The only tyrosine in the target, an HTH arsR-type domain-containing protein from Leptolinea, sat on a largely helical surface that also carried methionines, arginines and acidic residues. An antibody Fv was varied against this surface.

Target sequence: MQALADPTRLIILRLIRAMSMTNTDMAAYLGLARPTVSIHARILREAGLIRSWEEGRVTRHEIDPAAVHKLFRDLEKFLDLPSE

Starting Fv: VH: QVQLQESGPGLVKPSETLSLTCTVSGGSVSNNKVTWGWIRQPPGKGLEWIGSIFVPGSTQYNPSLKSRVTISVDTSKNQFSLKMNSMTAADTAVYYCAREDFIIDSPTRILIPTGFQYWGQGTLVTVSS VL: QSALTQPPSVSGAPGQRVAISCTGSSANIGFFNEVHWYQQLPRTAPKLLIYGNSNRPSGVPDRFSGSQSGTSASLVITGLQPEDEADYFCQSLDDNLRAHVFGTGTKVTVL

Predicted complex (target, then binder):
């Protein structure tokens, strides 16, 4: 949950989801330094929300949809929310 | 005011390579809040996304076509292009270039993809038998 | 083989309401998989009508509305007009195919 508490990381997830953006691409989109984007990506990866790999000299990311769905299912269960 | 215009040959022989160019006017191909896409429609059939490119250069391709598709950008000409190898009769279609925007909703700060809001007029590509 | 299924046709008289369904799966409708809708007049490029399930771009009349529930989406046209006779397509991102997918299309006929 802490990985999703930052507005920048939520935008990064959507950019990875929508376009499979690299850290360089996301830095350009966000107007951030590339190392700052790398820190956000690491936090998301350590939380299990994205998978990352190297293609040449760039790092690519992909959302783990099962991990995201599991997170939301676990939250619903923890909060005892009705299934509607 | 953004306008997209496809250009390229209307006729391609089987096994040859299709090369199409989309010229962007009223805006920059280097816009870093959008993606530039290619979408095709066989006559009388539905729409198929071919692929998209984000400047500075990341691409995403339909996995069913990925082995034979390349999308590229020429910023000096304000254009992006499609190459598709090994054309067959099944590839006969109207080919569209299009732009998808990504906006941030101010109240929620959620990123919202808008779908393809801008389209070229389309160009028919026929693969001769 | 289409990931998004629509009825082949719907019809209505002028002034009536028609609804077009778009049926998908958890891989392509819901959560991060917003649905967009397009109108395609004969021999023209598609025109975006609805994005992000329910948002209208500037210039689209408010008689067009979209909604999403579960793994399905719906486009509703109220006050049907003759110029609404066209093909309509839904579109989303499919997590399994890792591709933008378009629905099978629905022809709207104005009687």
């Amino acid at each position: 949950m802490q990985a999703l508490a930052d507005p920048t990381r939520l935008i990064i997830l959507r950019l990875i989801r929508a376009m499979s953006m690299t850290n360089t691409d996301m830095a350009a989109y966000l107007g951030l330094a590339r190392p700052t984007v790398s820190i956000h990506a690491r936090i998301l990866r350590e939380a299990g929300l994205i998978r990352s790999w190297e293609e040449g000299r760039v790092t690519r990311h992909e959302i783990d949809p099962a991990a995201v769905h599991k997170l939301f299912r676990d939250l619903e269960k923890f909060l005892d929310l009705p299934s509607e | 005011q953004v306008q997209l215009q496809e250009s390229g040959p209307g006729l391609v022989k089987p096994s040859e390579t299709l090369s199409l160019t989309c010229t962007v006017s009223g805006g920059s191909v280097s816009n870093n809040k959008v993606t530039w896409g290619w979408i095709r429609q066989p006559p009388g059939k539905g729409l198929e996304w071919i692929g998209s490119i984000f400047v500075p250069g990341s691409t995403q391709y339909n996995p069913s076509l990925k082995s034979r598709v390349t999308i590229s950008v020429d910023t000096s000409k304000n254009q992006f292009s499609l190459k598709m190898n090994s054309m067959t009769a099944a590839d006969t279609a109207v080919y569209y270039c299009a732009r998808e925007d990504f906006i941030i909703d101010s109240p929620t700060r959620i990123l919202i993809p808008t779908g393809f809001q801008y389209w070229g007029q389309g160009t028919l590509v026929t693969v001769s038998s | 083989q289409s990931a998004l299924t629509q009825p082949p046709s719907v019809s209505g008289a002028p002034g009536q309401r028609v609804a077009i369904s778009c049926t998908g799966s958890s891989a392509n409708i819901g959560f991060f998989n917003e649905v967009h809708w397009y109108q395609q007049l004969p021999r023209t490029a598609p025109k975006l009508l609805i994005y992000g399930n329910s948002n209208r771009p500037s210039g689209v009349p408010d008689r067009f509305s979209g909604s999403q529930s579960g793994t399905s989406a719906s486009l509703v046209i109220t006050g049907l007009q003759p110029e609404d006779e066209a093909d309509y397509f839904c579109q989303s991102l499919d997590d399994n195919l890792r591709a933008h997918v378009f629905g099978t299309g629905t022809k709207v006929t104005v009687l």

All structures and binding effects here are computational predictions that only experiments could confirm. HC and LC mark the antibody's heavy- and light-chain residues, numbered sequentially along each chain; unprefixed residues belong to the target. Each mutant was built on and compared with the working design, initially the starting Fv.

## Mutant 1: HC 102 and 113, LC 93

HC Phe102→Tyr/HC Pro113→Tyr/LC Leu93→Gln was expected to be a weaker binder. The mutations added polar groups to CDR-H3 and CDR-L3, but neither this mutant nor the starting Fv could be placed reliably on the target, so contacts offered no explanation.

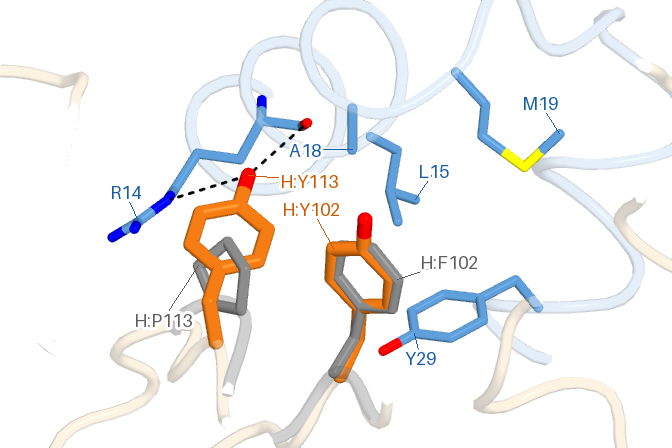
HC Phe102→Tyr/HC Pro113→Tyr, with old side chains in gray, new ones in orange, and target residues including Arg14, Ala18 and Tyr29 in blue. Throughout, dashed lines are the polar contacts of just the one model drawn; the text goes by what most predictions agree on, which may be fewer bonds.

## Mutant 2: LC 31

LC Phe31→Trp was computed to be roughly neutral and was not kept. The larger CDR-L1 ring rested against Phe72, without evident benefit.

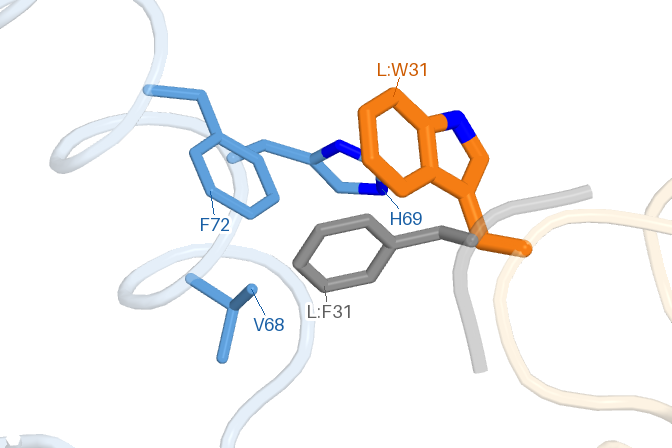
LC Phe31→Trp beside Val68, His69 and Phe72.

## Mutant 3: HC 32 and 109, LC 34

The combination HC Asn32→Ser/HC Arg109→Pro/LC Glu34→Asp was computed to be unfavorable. It shortened side chains in CDR-H1 and CDR-L1 and removed a charge from CDR-H3. Without a dependable model of the complex, the cause remained unclear.

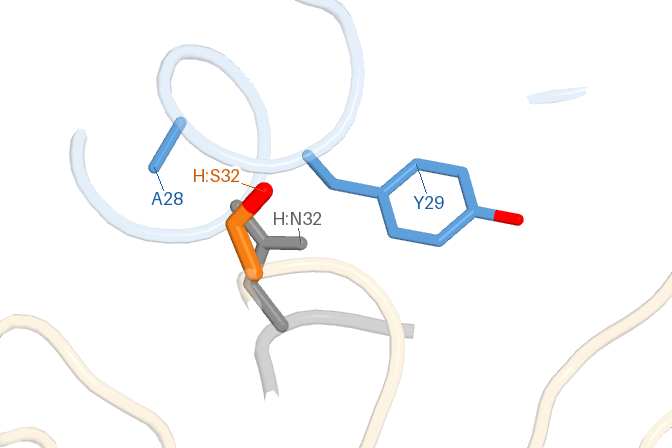
HC Asn32→Ser near Ala28 and Tyr29.

## Mutant 4: HC 54

With HC Phe54→Leu, the Fv was expected to be a weaker binder. No reliable binding geometry emerged, although the result suggested that the aromatic ring in CDR-H2 was useful.

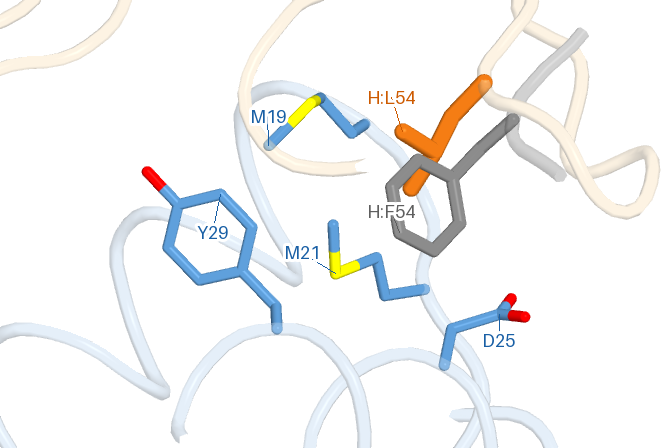
HC Phe54→Leu with Met19, Met21, Asp25 and Tyr29.

## Mutant 5: HC 113

HC Pro113→Ile was expected to be a far stronger binder and became the working design. The complex was now well defined, yet the isoleucine only grazed Arg14 and Ala18. Because proline restricts the backbone, its replacement may have helped indirectly, letting CDR-H3 settle onto the target.

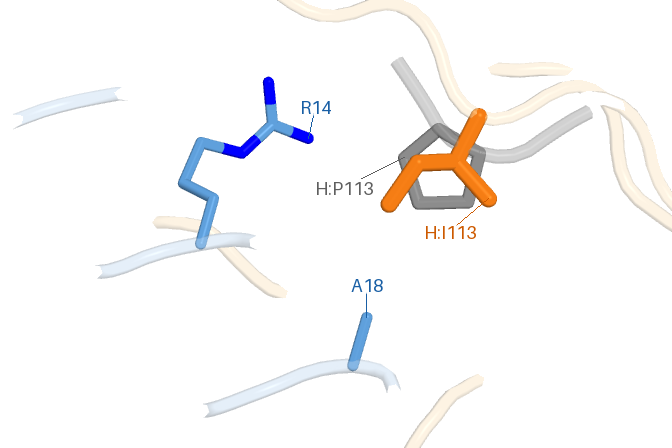
HC Pro113→Ile near Arg14 and Ala18.

## Mutant 6: HC 102

In CDR-H3, HC Phe102→Ile was computed to be unfavorable. The phenylalanine had lain against Leu15, Ala18 and Tyr29. Isoleucine kept the packing and backbone hydrogen bond with Tyr29 but traded the other two partners for Met19, suggesting that a shorter, branched side chain could not fill the same space.

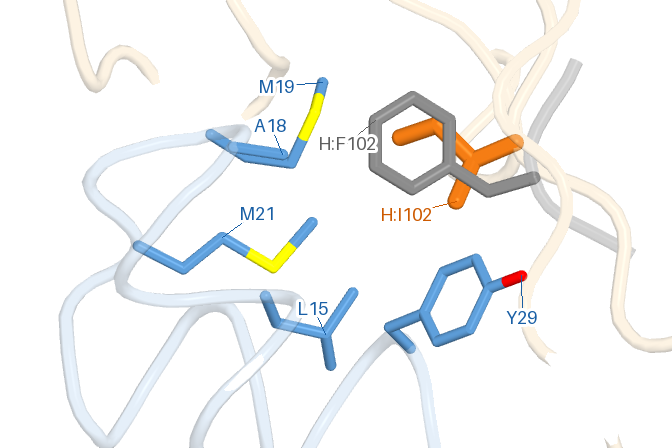
HC Phe102→Ile among Leu15, Ala18, Met19 and Tyr29.

## Mutant 7: HC 111, LC 32 and 98

HC Leu111→Ile/LC Phe32→Leu/LC Arg98→Ile was expected to be a much weaker binder. Previously, HC Leu111 had engaged Arg14, LC Phe32 had covered Val68 and Phe72, and LC Arg98 had formed a salt bridge with Glu62 and a hydrogen bond to the Ile63 backbone. The mutant no longer docked convincingly, and no single mutation could be blamed.

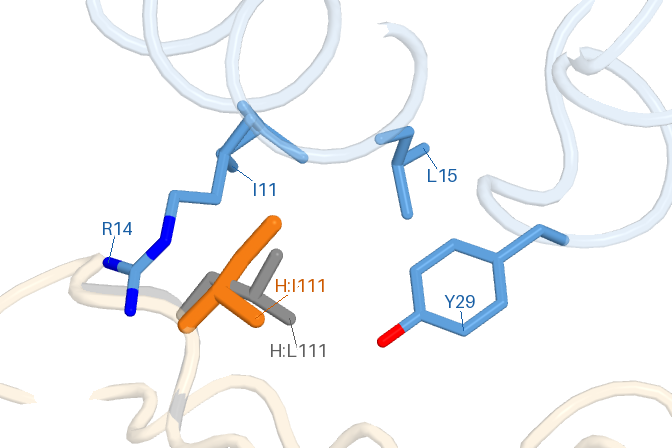
HC Leu111→Ile with Ile11, Arg14, Leu15 and Tyr29.

## Mutant 8: HC 32, 54 and 103

HC Asn32→Ser/HC Phe54→Leu/HC Ile103→Tyr was computed to be strongly unfavorable. HC 32 and HC 103 stayed peripheral, while HC Leu54 retained Met21 and Asp25 but no longer reached Tyr29. HC Lys33 also lost its hydrogen bond to the Tyr29 backbone, so a looser hold around that tyrosine may have contributed.

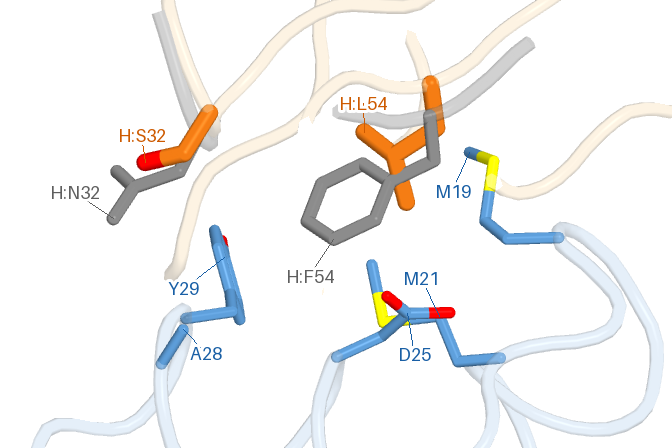
HC Phe54→Leu/HC Asn32→Ser near Met21, Asp25, Ala28 and Tyr29.

## Mutant 9: HC 58 and 103, LC 30

The Fv carrying HC Ser58→Asn/HC Ile103→Leu/LC Gly30→Thr was expected to be a stronger binder, and all three mutations were carried forward. In CDR-H2, the serine had hydrogen-bonded to Asp25. The longer asparagine lay against Asp25 and bonded to Arg60 and the Met19 backbone, as suits an amide that both donates and accepts hydrogen bonds. The other two new residues made only glancing contact.

Elsewhere, HC Gln60 gained a bond to the Met19 backbone, and Arg17 exchanged hydrogen bonds with LC Phe32 and LC Asn33 for a salt bridge with LC Glu34. The asparagine was a plausible contributor but was never tested alone.

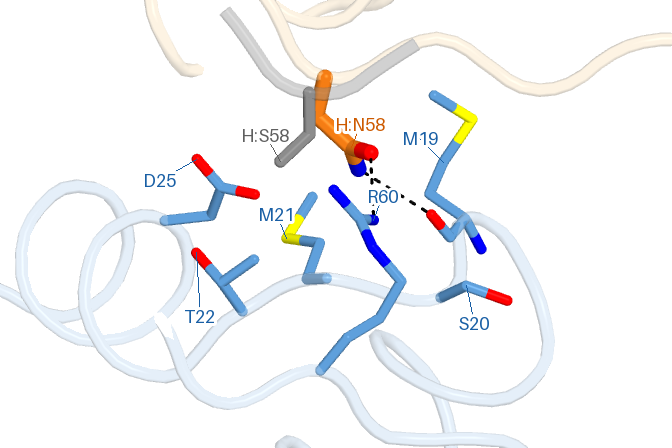
HC Ser58→Asn with Met19, Asp25 and Arg60.

## Mutant 10: HC 33, LC 32 and 93

HC Lys33→Arg/LC Phe32→Gly/LC Leu93→Phe was computed to be highly unfavorable. The arginine preserved the lysine's contacts with Tyr29, but glycine gave up the ring's packing against Arg14, Arg17 and Phe72. LC Phe93 only brushed Arg17, which also lost its salt bridge to LC Glu34. The damage therefore appeared to lie mainly on the light-chain side.

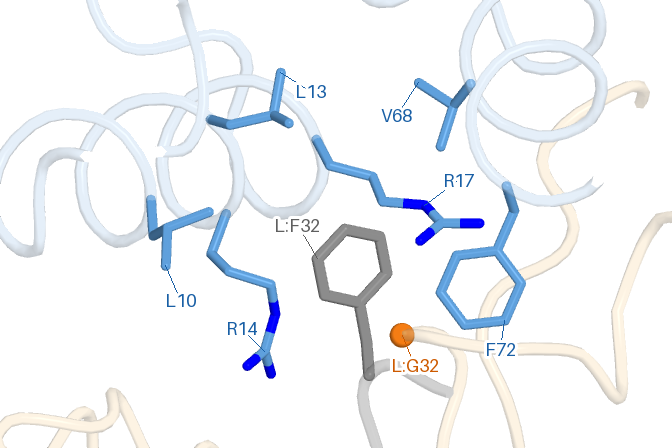
LC Phe32→Gly near Arg14, Arg17 and Phe72.

## Mutant 11: LC 31

On the current working design, LC Phe31→Trp was computed to make little difference and was set aside. Tryptophan extended the contact from Phe72 to Glu76, but LC Glu34 lost its pairing with Arg17 and LC Asp95 left Pro65, possibly offsetting the gain.

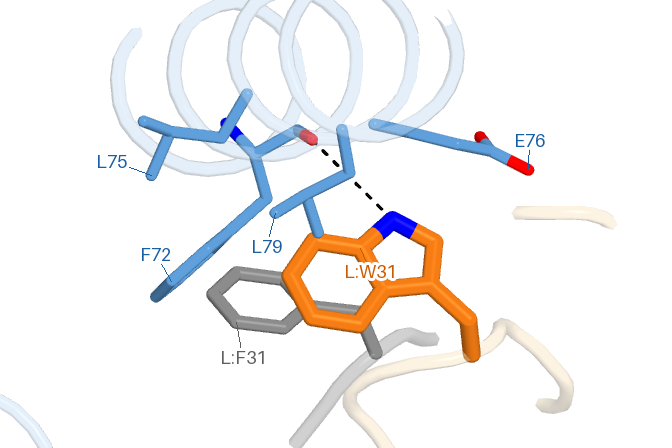
LC Phe31→Trp beside Phe72, Leu75 and Glu76.

## Mutant 12: HC 54

HC Phe54→Lys was expected to be a far weaker binder. The ring had lain across Met21 and Asp25, and without it no reliable complex was found. Despite the nearby aspartate, a flexible, positive side chain was apparently a poor substitute for a flat, nonpolar one.

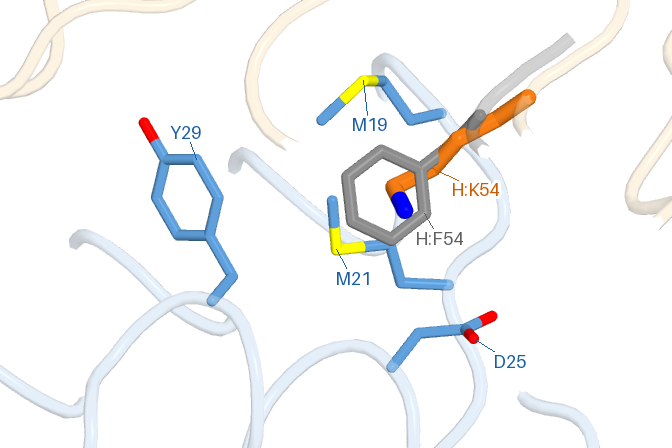
HC Phe54→Lys with Met21, Asp25 and Tyr29.

## Mutant 13: HC 32 and 102, LC 95

Together, HC Asn32→Tyr/HC Phe102→Val/LC Asp95→His were computed to be very unfavorable. The new tyrosine packed against Ala28, but valine lost Leu15 and Ala18, and histidine replaced a CDR-L3 salt bridge to Arg17 with a hydrogen bond. These losses, along with reduced CDR-H2 contact at Met19, probably outweighed the added packing.

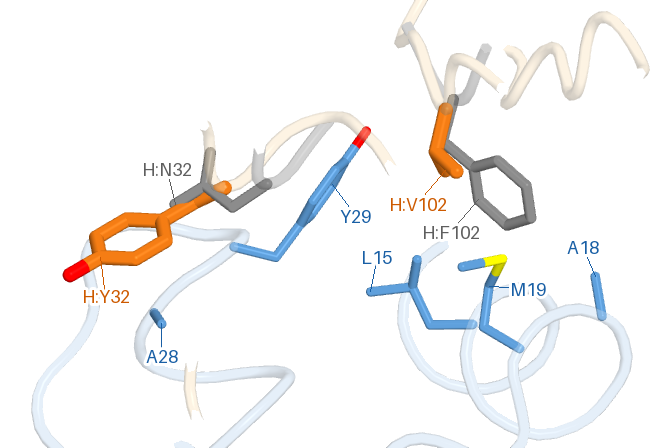
HC Phe102→Val/HC Asn32→Tyr near Leu15, Ala18, Ala28 and Tyr29.

## Mutant 14: HC 54 and 111, LC 95

HC Phe54→Trp/HC Leu111→Val/LC Asp95→Asn was expected to be a much weaker binder. It enlarged the ring beside Met21, shortened a leucine that had touched Ile11, Arg14, Leu15 and Tyr29, and neutralized a partner of Arg17. The mutant's placement was too uncertain to show which change mattered.

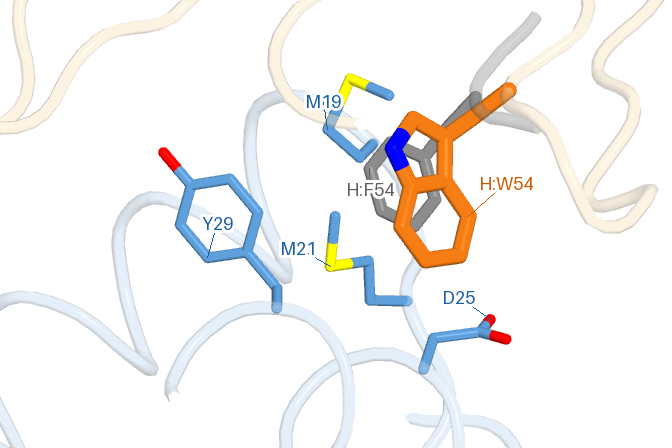
HC Phe54→Trp with Met19, Met21, Asp25 and Tyr29.

## Mutant 15: HC 102, LC 93 and 95

HC Phe102→Tyr/LC Leu93→Glu/LC Asp95→Trp was computed to be strongly unfavorable. The salt bridge to Arg17 moved from LC 95 to LC 93, while HC Tyr102 lost packing against Leu15 and Tyr29. Hydrogen bonds from HC Lys33 and HC Gln60 also disappeared. Keeping an acid near Arg17 was apparently insufficient compensation.

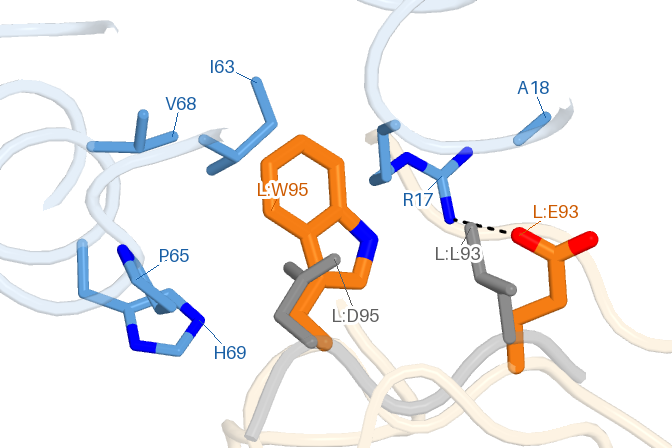
LC Asp95→Trp/LC Leu93→Glu near Arg17, Ile63, Pro65 and Val68.

## Mutant 16: HC 102, LC 34 and 93

With HC Phe102→Met/LC Glu34→Thr/LC Leu93→Phe, the Fv was expected to be a far weaker binder. Methionine shifted from Leu15 and Ala18 toward Met19 and Met21. Threonine forfeited the salt bridges to Arg14 and Arg17, and LC Phe93 made no lasting contact. Lost packing and lost charge pairing may both have counted.

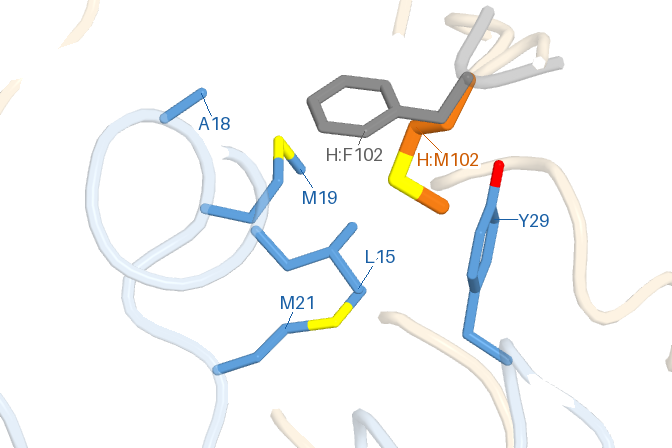
HC Phe102→Met among Leu15, Ala18, Met19, Met21 and Tyr29.

## Mutant 17: HC 33

The CDR-H1 mutation HC Lys33→Met was computed to be highly unfavorable. Methionine still lay against Tyr29 but, lacking an amino group, could not donate a hydrogen bond to its backbone. HC Asn58 also lost Arg60 and HC Phe102 lost Leu15, suggesting that the lysine helped align neighboring loops.

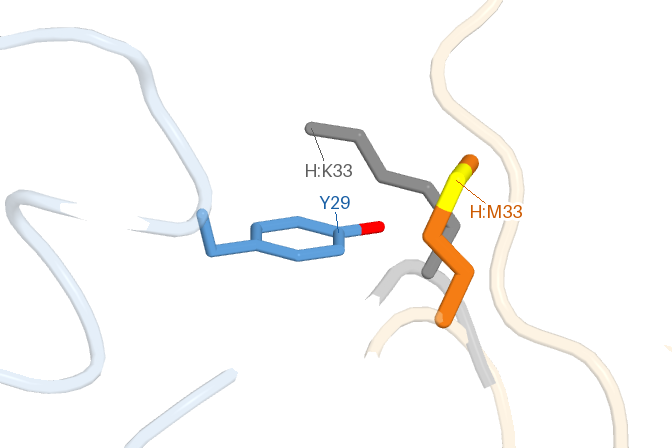
HC Lys33→Met beside Tyr29.

## Mutant 18: LC 31, 32 and 33

LC Phe31→Trp/LC Phe32→Trp/LC Asn33→Gln was expected to be a stronger binder and was adopted. Both tryptophans retained Phe72, with LC Trp31 adding Glu76 and LC Trp32 turning from Arg14 and Arg17 toward His69. LC Gln33 only skimmed Arg17 and His69. Broader aromatic cover of this helix may have helped. Since LC Phe31→Trp alone had been neutral, the gain probably required at least one of the neighboring mutations.

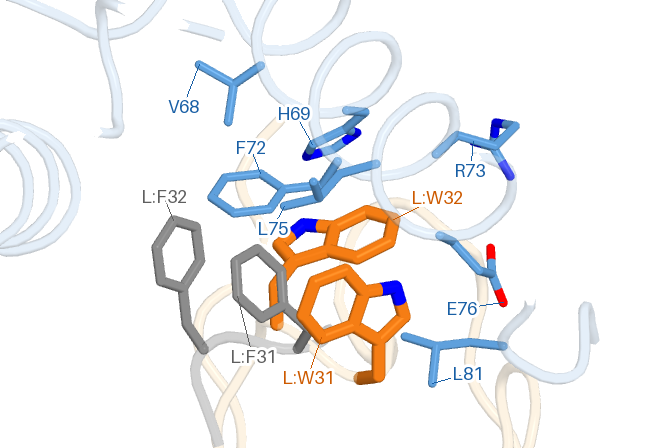
LC Phe32→Trp/LC Phe31→Trp with His69, Phe72 and Glu76.

## The resulting design

Mutant 18 was the best design overall and was expected to be a far stronger binder than the starting Fv. It carried HC Ser58→Asn/HC Ile103→Leu/HC Pro113→Ile and LC Gly30→Thr/LC Phe31→Trp/LC Phe32→Trp/LC Asn33→Gln.

Final sequence: VH: QVQLQESGPGLVKPSETLSLTCTVSGGSVSNNKVTWGWIRQPPGKGLEWIGSIFVPGNTQYNPSLKSRVTISVDTSKNQFSLKMNSMTAADTAVYYCAREDFLIDSPTRILIITGFQYWGQGTLVTVSS VL: QSALTQPPSVSGAPGQRVAISCTGSSANITWWQEVHWYQQLPRTAPKLLIYGNSNRPSGVPDRFSGSQSGTSASLVITGLQPEDEADYFCQSLDDNLRAHVFGTGTKVTVL

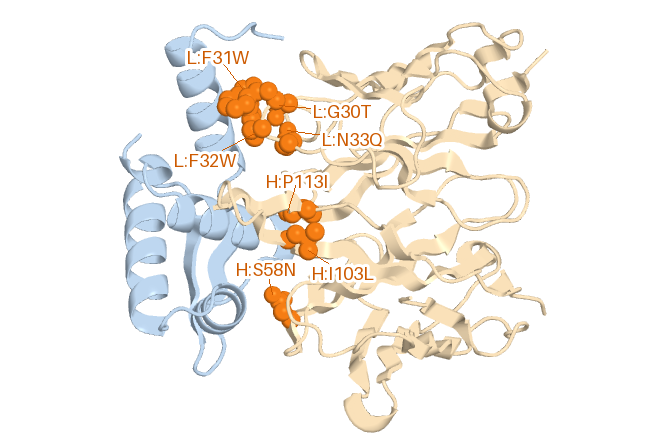
The final complex, with the target in pale blue, the Fv in pale orange and side chains that differ from the start as orange spheres.

The predictions favored a nonpolar heavy-chain center, with HC Phe102 against Leu15, Ala18 and Tyr29, HC Phe54 over Met21, Asp25 and Tyr29, and HC Leu111 along Ile11, Arg14 and Leu15. Isoleucine in place of proline at HC 113 gave the clearest single gain despite little direct contact. Around this center, hydrogen-bonding side chains were preferred: HC Lys33 for the Tyr29 backbone, and HC Asn58 for Asp25, Arg60 and the Met19 backbone.

On the light chain, the favored design matched the target's charges, pairing LC Glu34 with Arg14 and Arg17, LC Asp95 with Arg17, and LC Arg98 with Glu62. It also set large aromatics at LC 31 and LC 32 against Phe72. Single mutants argued against isoleucine at HC 102, leucine or lysine at HC 54, and methionine at HC 33. Less directly, combined mutants argued against shrinking LC 32, replacing HC Leu111 or LC Leu93, or removing the light chain's paired charges.